Student: The target is a DinB-like domain-containing protein from Chloroflexota: MDALGFMKQTLDFIHRGFRGAPEGLSDHQLHFVPEGQSHSVAWCMWHAARIEDLFFQQIFQGKPAEWETGGWAAKTGLPEKGFGTGQTTEDAAALRIASLEQFREYQARVAELSVAFLESASKEDLEREVKLGERTEKLGESINLHLVIHLNGHRGEVNLLRGMMGFDPVLLNQGG

The starting antibody Fv, numbered sequentially along each chain, is: VH: QVQLVQSGAEVKKPGASVKVSCKASGYDFDWFEMHWVRQAPGQGLEWMGEILPLIGYTNYNEKFKSRVTMTRDTSTSTVYMELSSLRSEDTAVYYCARDKGDGALGLWGQGTTVTVSS VL: DIQMTQSPSSLSASVGDRVTITCRASQGIGKFLAWYQQKPGKAPKLLIYSASRLHTGVPSRFSGSGSGTDFTFTISSLQPEDIATYYCQQYATTPSTFGQGTKLEIK

Tutor: All structures and effects on binding here are a model's predictions, presumably reasonable but not measured.

Student: The first design combines light-chain R53T and A92D. Arg53, in CDR-L2, grazes target Glu90, Asp91 and Ala94, while Ala92, in CDR-L3, grazes target Glu80. Is this favourable for binding?

Tutor: No, it is predicted to be unfavourable, so the starting antibody remains the parent. The model cannot place this design reliably. Both mutations make the binder more negative beside acidic target residues, which may be the trouble.

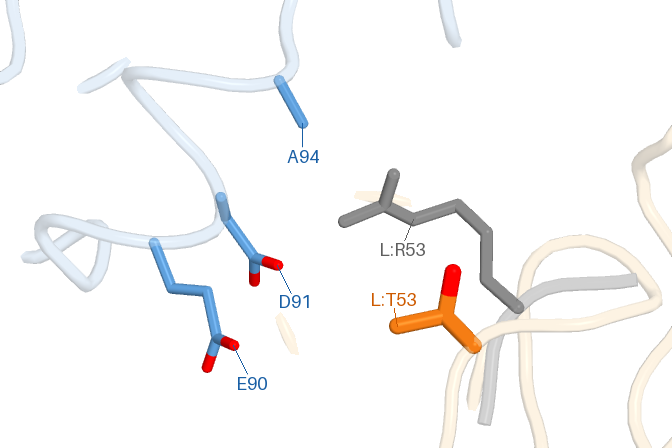
Light-chain R53T near target Glu90, Asp91 and Ala94, with the old side chain gray, the new one orange and target residues blue. The close-ups each come from a single predicted structure, whose polar contacts are dashed; the discussion ignores those that don't recur across predictions.

Student: Take light-chain Y49L and T94N. Framework Tyr49 hydrogen-bonds to target Asp91, and Thr94, in CDR-L3, brushes target Lys81. Is this a weaker or stronger partner?

Tutor: Stronger, by prediction, and it becomes the parent. Leu49 makes no lasting contact, while Asn94 hydrogen-bonds to target Lys81. Heavy-chain His35 replaces Asp99 against that lysine, and light-chain Arg53 settles against target Ala94. The amide may suit the lysine, but this design cannot separate the two mutations.

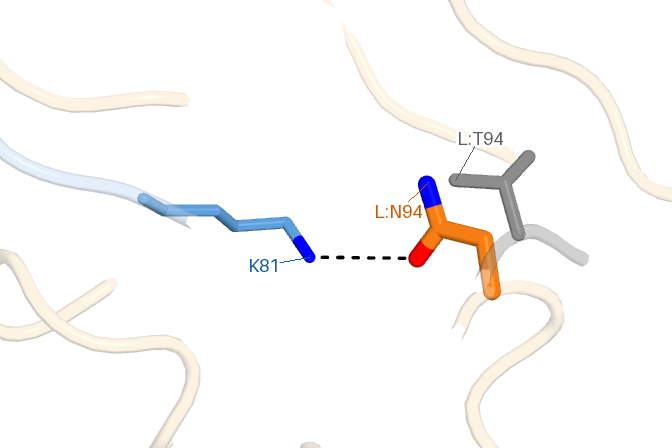
Light-chain T94N beside target Lys81.

Student: Light-chain Phe32, in CDR-L1, rests on target Gly77, Leu78 and Pro79. Is F32W likely to hurt the interaction?

Tutor: No, predicted binding stays about the same, and the parent is kept. Trp32 covers Leu78 and Pro79 but loses Gly77. Either aromatic ring seems to serve on this nonpolar stretch of loop.

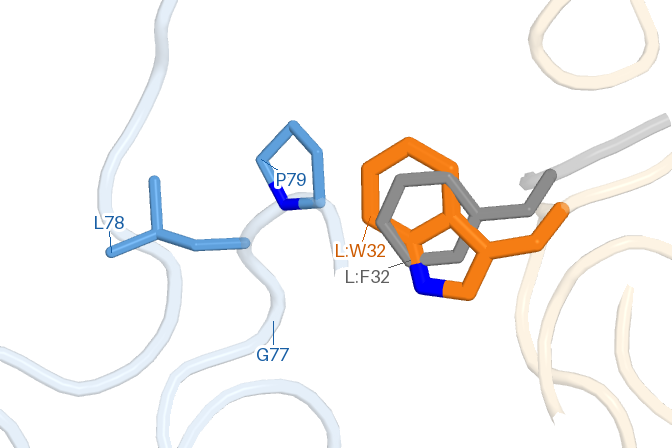
Light-chain F32W with target Gly77, Leu78 and Pro79.

Student: Heavy-chain Gly101, in CDR-H3, shares a backbone hydrogen bond with target Gly82. Would G101D make binding worse or better?

Tutor: Better, the model predicts, and this is the new parent. Asp101 lies against target Gly82 and Gln87, hydrogen-bonding to Gln87 and to the backbone of Phe83 and Gly84. A short carboxylate is well suited to accepting bonds from backbone NH groups, so it probably anchors this loop as glycine cannot.

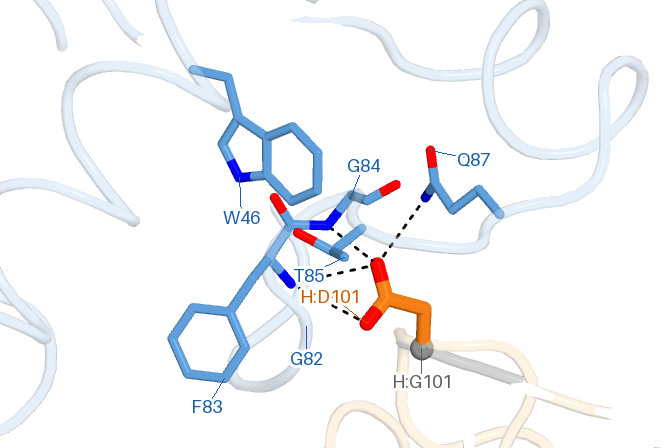
Heavy-chain G101D among target Trp46, Gly82, Phe83, Gly84, Thr85 and Gln87.

Student: Heavy-chain Tyr57, in CDR-H2, hydrogen-bonds to target Glu68, and heavy-chain Asp102, in CDR-H3, touches target Pro79. Are Y57E and D102E favourable together?

Tutor: No, they are predicted to be highly unfavourable, and neither is kept. No dependable bound arrangement emerges. Glu57 might repel target Glu68, though the longer side chain at 102 could also contribute.

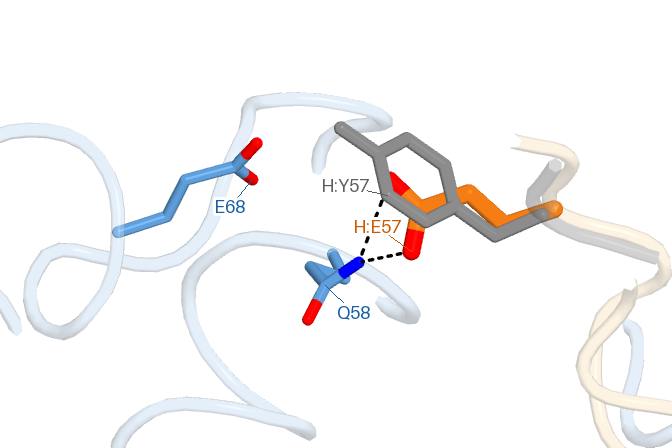
Heavy-chain Y57E near target Gln58 and Glu68.

Student: Heavy-chain Glu50, in CDR-H2, forms a salt bridge with target Lys81. Is the E50Q variant weaker or stronger?

Tutor: Much weaker, according to the prediction, so Glu50 stays. Gln50 still touches the lysine, but the salt bridge is gone. Since the two side chains are nearly the same shape, the negative charge is probably what matters.

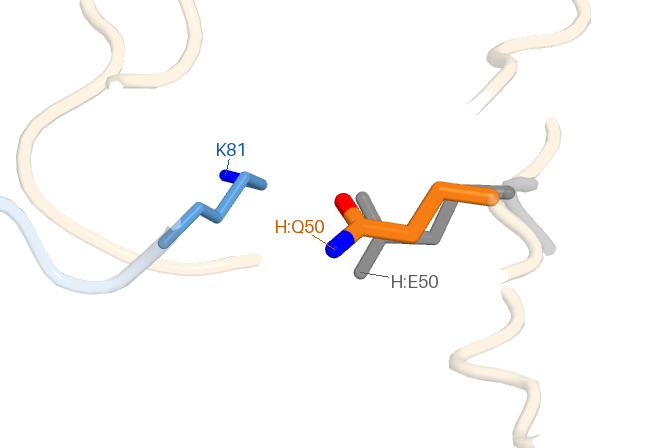
Heavy-chain E50Q beside target Lys81.

Student: In heavy-chain CDR-H1, Asp28 skims target Thr85 and Phe32 sits against target Gly86. Are D28E and F32L likely to hurt?

Tutor: Yes, the predicted harm is large, and the parent stands. Glu28 reaches Gly86, but Leu32 only grazes Thr85 and Gly86, and heavy-chain Asp73 ends up near the like-charged target Glu134. A flat ring may cover glycine better than leucine does, although either mutation could be responsible.

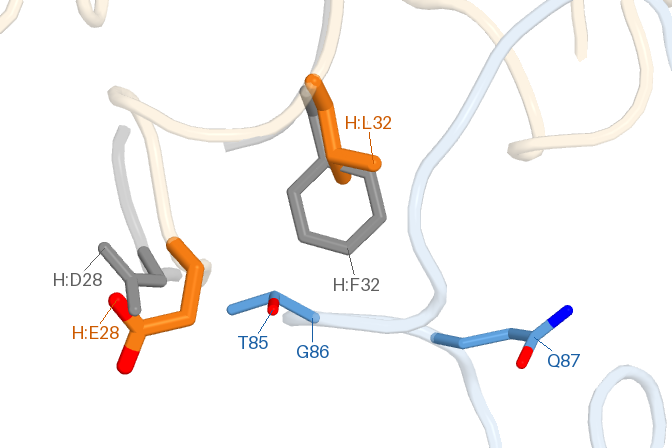
Heavy-chain F32L and D28E near target Thr85, Gly86 and Gln87.

Student: What about heavy-chain G103K with light-chain R53K? Gly103, in CDR-H3, lightly touches target Lys81. In this parent, Arg53 forms a salt bridge with target Asp91 and contacts Ala94. Worse or better?

Tutor: Far worse in the model, so both are dropped. The binder's placement is too uncertain to read contacts from. Lys103 could crowd and repel target Lys81, and Lys53 may not reproduce arginine's broad hydrogen-bonding reach.

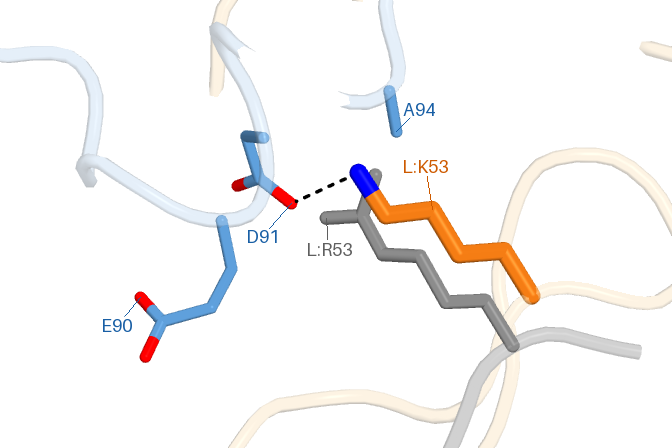
Light-chain R53K near target Glu90, Asp91 and Ala94.

Student: Heavy-chain Asp28 skims target Thr85, and heavy-chain Asp102 rests on target Pro79. Is combining D28G and D102G favourable?

Tutor: No, it is computed to be unfavourable, and the parent is unchanged. Gly28 has no stable contact, and Gly102 just brushes target Pro79 and Lys81. Heavy-chain Asp101 loses its bonds to the target backbone and moves against the like-charged target Asp91. Perhaps glycine loosens CDR-H3, though its effect is not isolated.

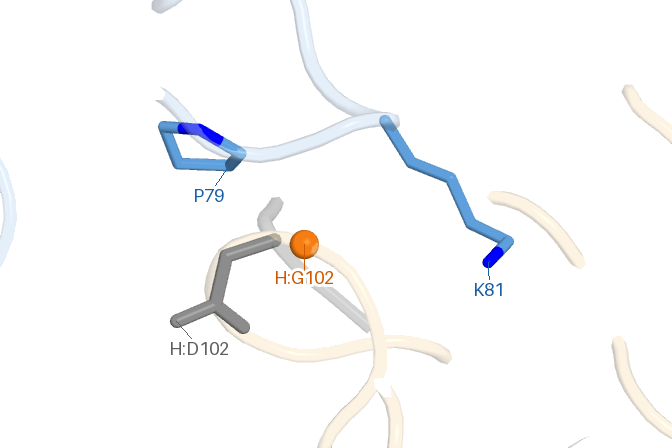
Heavy-chain D102G near target Pro79 and Lys81.

Student: Light-chain Leu49 has no persistent target contact. Is the reversion L49Y a weaker or stronger partner?

Tutor: Predicted to be much weaker, so Leu49 stays. Tyr49 regains its hydrogen bond to target Asp91, and light-chain Arg53 bonds to the backbone of target Glu90. However, heavy-chain Asp101 loses its bond to target Gln87, while gaining a backbone bond to Gly82. The bulkier ring may disturb how CDR-H3 sits, at a cost the added bonds do not repay.

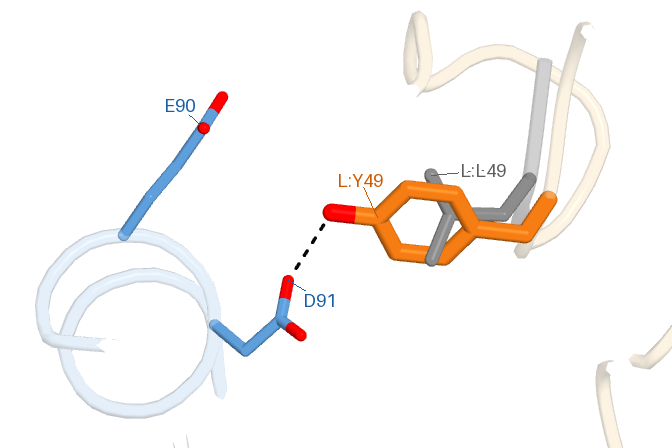
Light-chain L49Y near target Glu90 and Asp91.

Student: Consider heavy-chain Y57K with light-chain F32W. Tyr57 hydrogen-bonds to target Glu68, and Phe32 lies along target Gly77, Leu78 and Pro79. Is this likely to hurt?

Tutor: No, it is predicted to help, and both mutations enter the parent. Lys57 forms a salt bridge with Glu68, while Trp32 covers Leu78 and Pro79. F32W alone was about neutral in an earlier parent, so the new charge pair is the likelier explanation.

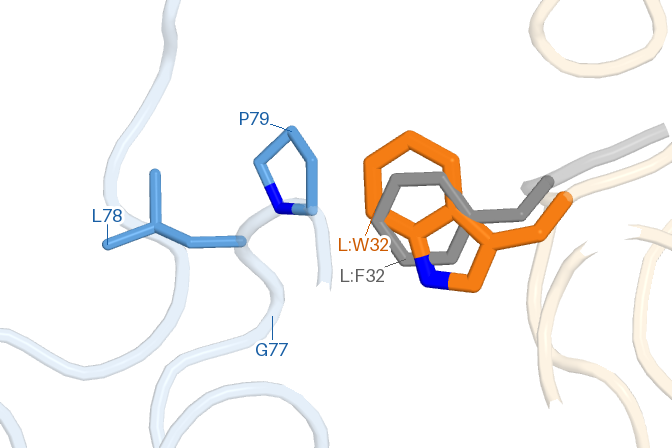
Light-chain F32W with target Gly77, Leu78 and Pro79.

Student: Neither light-chain Leu49 nor Thr93, in CDR-L3, keeps steady contact with the target. Would L49Y with T93N be worse or better?

Tutor: Worse, as modelled, and neither is adopted. Asn93 finds no partner, and heavy-chain Thr74 gains contact with target Glu134. Tyr49 again hydrogen-bonds to target Asp91, but light-chain Arg53 loses its salt bridge there. The tyrosine may compete for that carboxylate, though T93N could play a part.

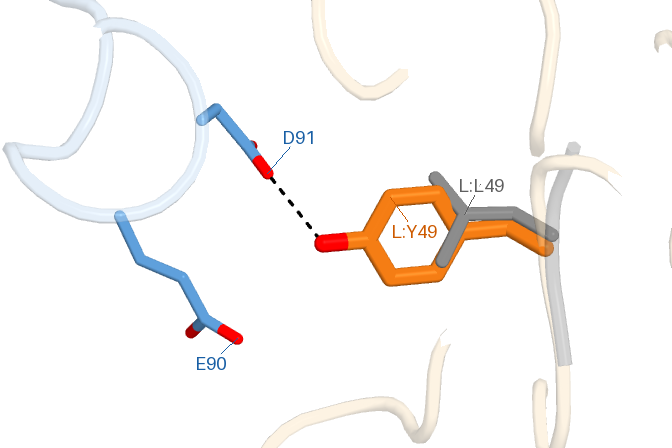
Light-chain L49Y beside target Glu90 and Asp91.

Student: Heavy-chain Asp99, in CDR-H3, grazes target Lys81, and Asp101 bonds to target Gln87 and the Phe83 and Gly84 backbone. Are D99N and D101R favourable?

Tutor: No, strongly unfavourable by prediction, so the parent holds. Asn99 still grazes Lys81, while Arg101 leaves the loop for a salt bridge with target Asp91. Light-chain Asn94 loses its bond to Lys81, and light-chain Arg53 leaves target Ala94. Giving up the loop anchor is a plausible cost, but so is removing negative charge near Lys81.

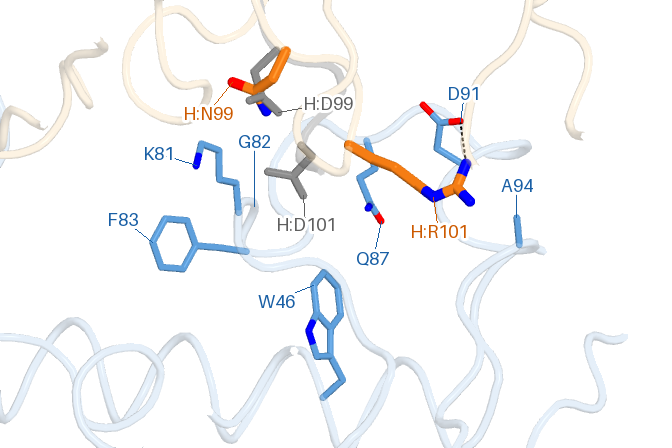
Heavy-chain D101R and D99N among target Trp46, Lys81, Gly82, Phe83, Gln87, Asp91 and Ala94.

Student: Heavy-chain Asp30, in CDR-H1, makes glancing contact with target Gly133. Is the D30L variant weaker or stronger?

Tutor: Apparently neither, in the prediction, and Asp30 is retained. Leu30 presses against Gly133, and heavy-chain Thr74 and Ser75 against target Glu134. Meanwhile, heavy-chain Leu54 and Thr74 lose their hydrogen bonds to this loop's backbone, so gains and losses may cancel.

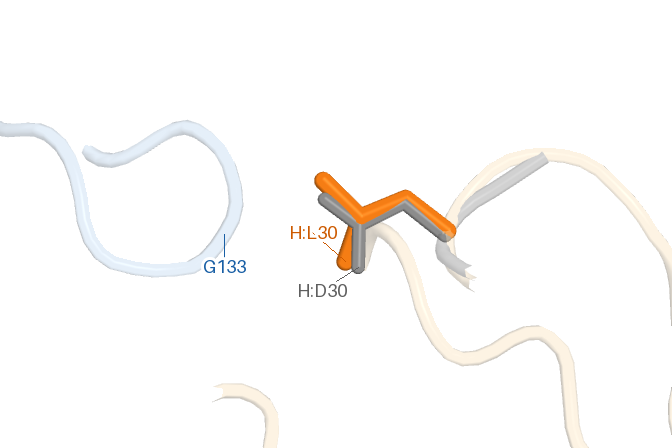
Heavy-chain D30L beside target Gly133.

Student: Heavy-chain Lys57 pairs with target Glu68, and light-chain Thr56, in CDR-L2, brushes target Glu90. Are K57P and T56I likely to hurt?

Tutor: Yes, they are expected to hurt, and both are discarded. Ile56 leans on Glu90, but Pro57 has no lasting contact. Heavy-chain Ile55 also leaves target Gln58, and heavy-chain Thr74 leaves target Gly133 and Glu134. Proline removes the salt bridge and may distort CDR-H2, though the mutations are not tested separately.

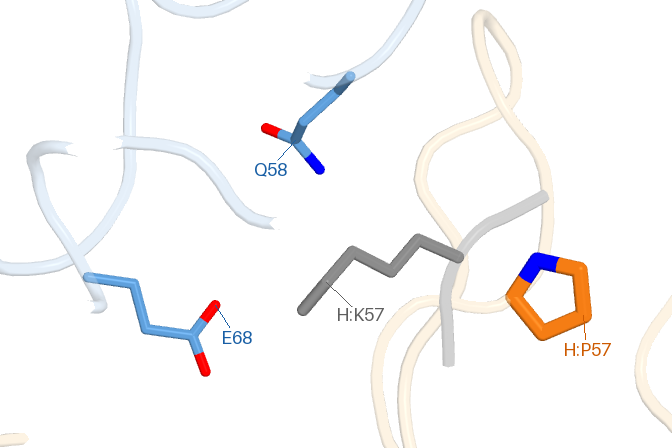
Heavy-chain K57P near target Gln58 and Glu68.

Student: Which design comes out best overall?

Tutor: The one carrying heavy-chain Y57K and G101D with light-chain F32W, Y49L and T94N. Its interface is modelled with confidence, and it is predicted to bind far better than the start: VH: QVQLVQSGAEVKKPGASVKVSCKASGYDFDWFEMHWVRQAPGQGLEWMGEILPLIGKTNYNEKFKSRVTMTRDTSTSTVYMELSSLRSEDTAVYYCARDKDDGALGLWGQGTTVTVSS VL: DIQMTQSPSSLSASVGDRVTITCRASQGIGKWLAWYQQKPGKAPKLLILSASRLHTGVPSRFSGSGSGTDFTFTISSLQPEDIATYYCQQYATNPSTFGQGTKLEIK

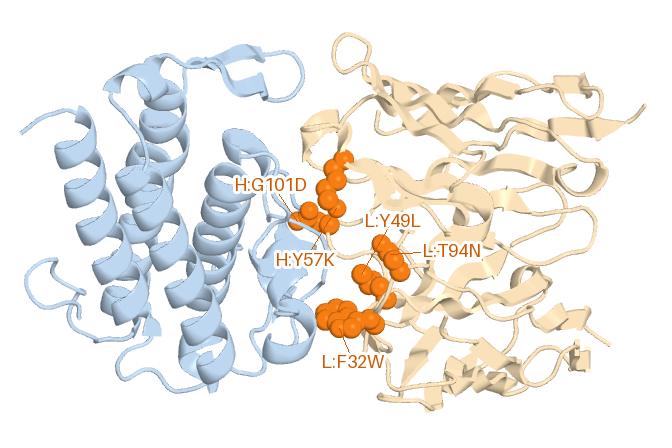
The final complex, with the target pale blue, the binder pale orange and side chains that differ from the start as orange spheres.

Student: So what does this target want from a binder?

Tutor: The predictions favor short or acidic polar partners for the target loop from Lys81 to Gln87. Heavy-chain Glu50 supplies a negative charge for Lys81, light-chain Asn94 adds a hydrogen bond, and heavy-chain Asp101 holds the loop backbone and Gln87. They favor positive partners for the target's acids: heavy-chain Lys57 for Glu68, and heavy-chain Lys100 and light-chain Arg53 for Asp91.

Nonpolar contacts complete the modelled interface. Heavy-chain Trp31, Leu52, Leu54 and Ile55, never varied here, cover target Ile51, Leu54, Ile59, Phe83 and Leu132. Aromatic rings appear to suit heavy-chain 32 over target Gly86, and light-chain 32 over target Leu78 and Pro79.

The predictions argue against neutralizing heavy-chain Glu50 or restoring tyrosine at light-chain 49. Less certainly, since those mutations come in pairs, they discourage placing like charges together, putting glycine at heavy-chain 102 or proline at heavy-chain 57, and trading the Asp101 anchor for a salt bridge elsewhere.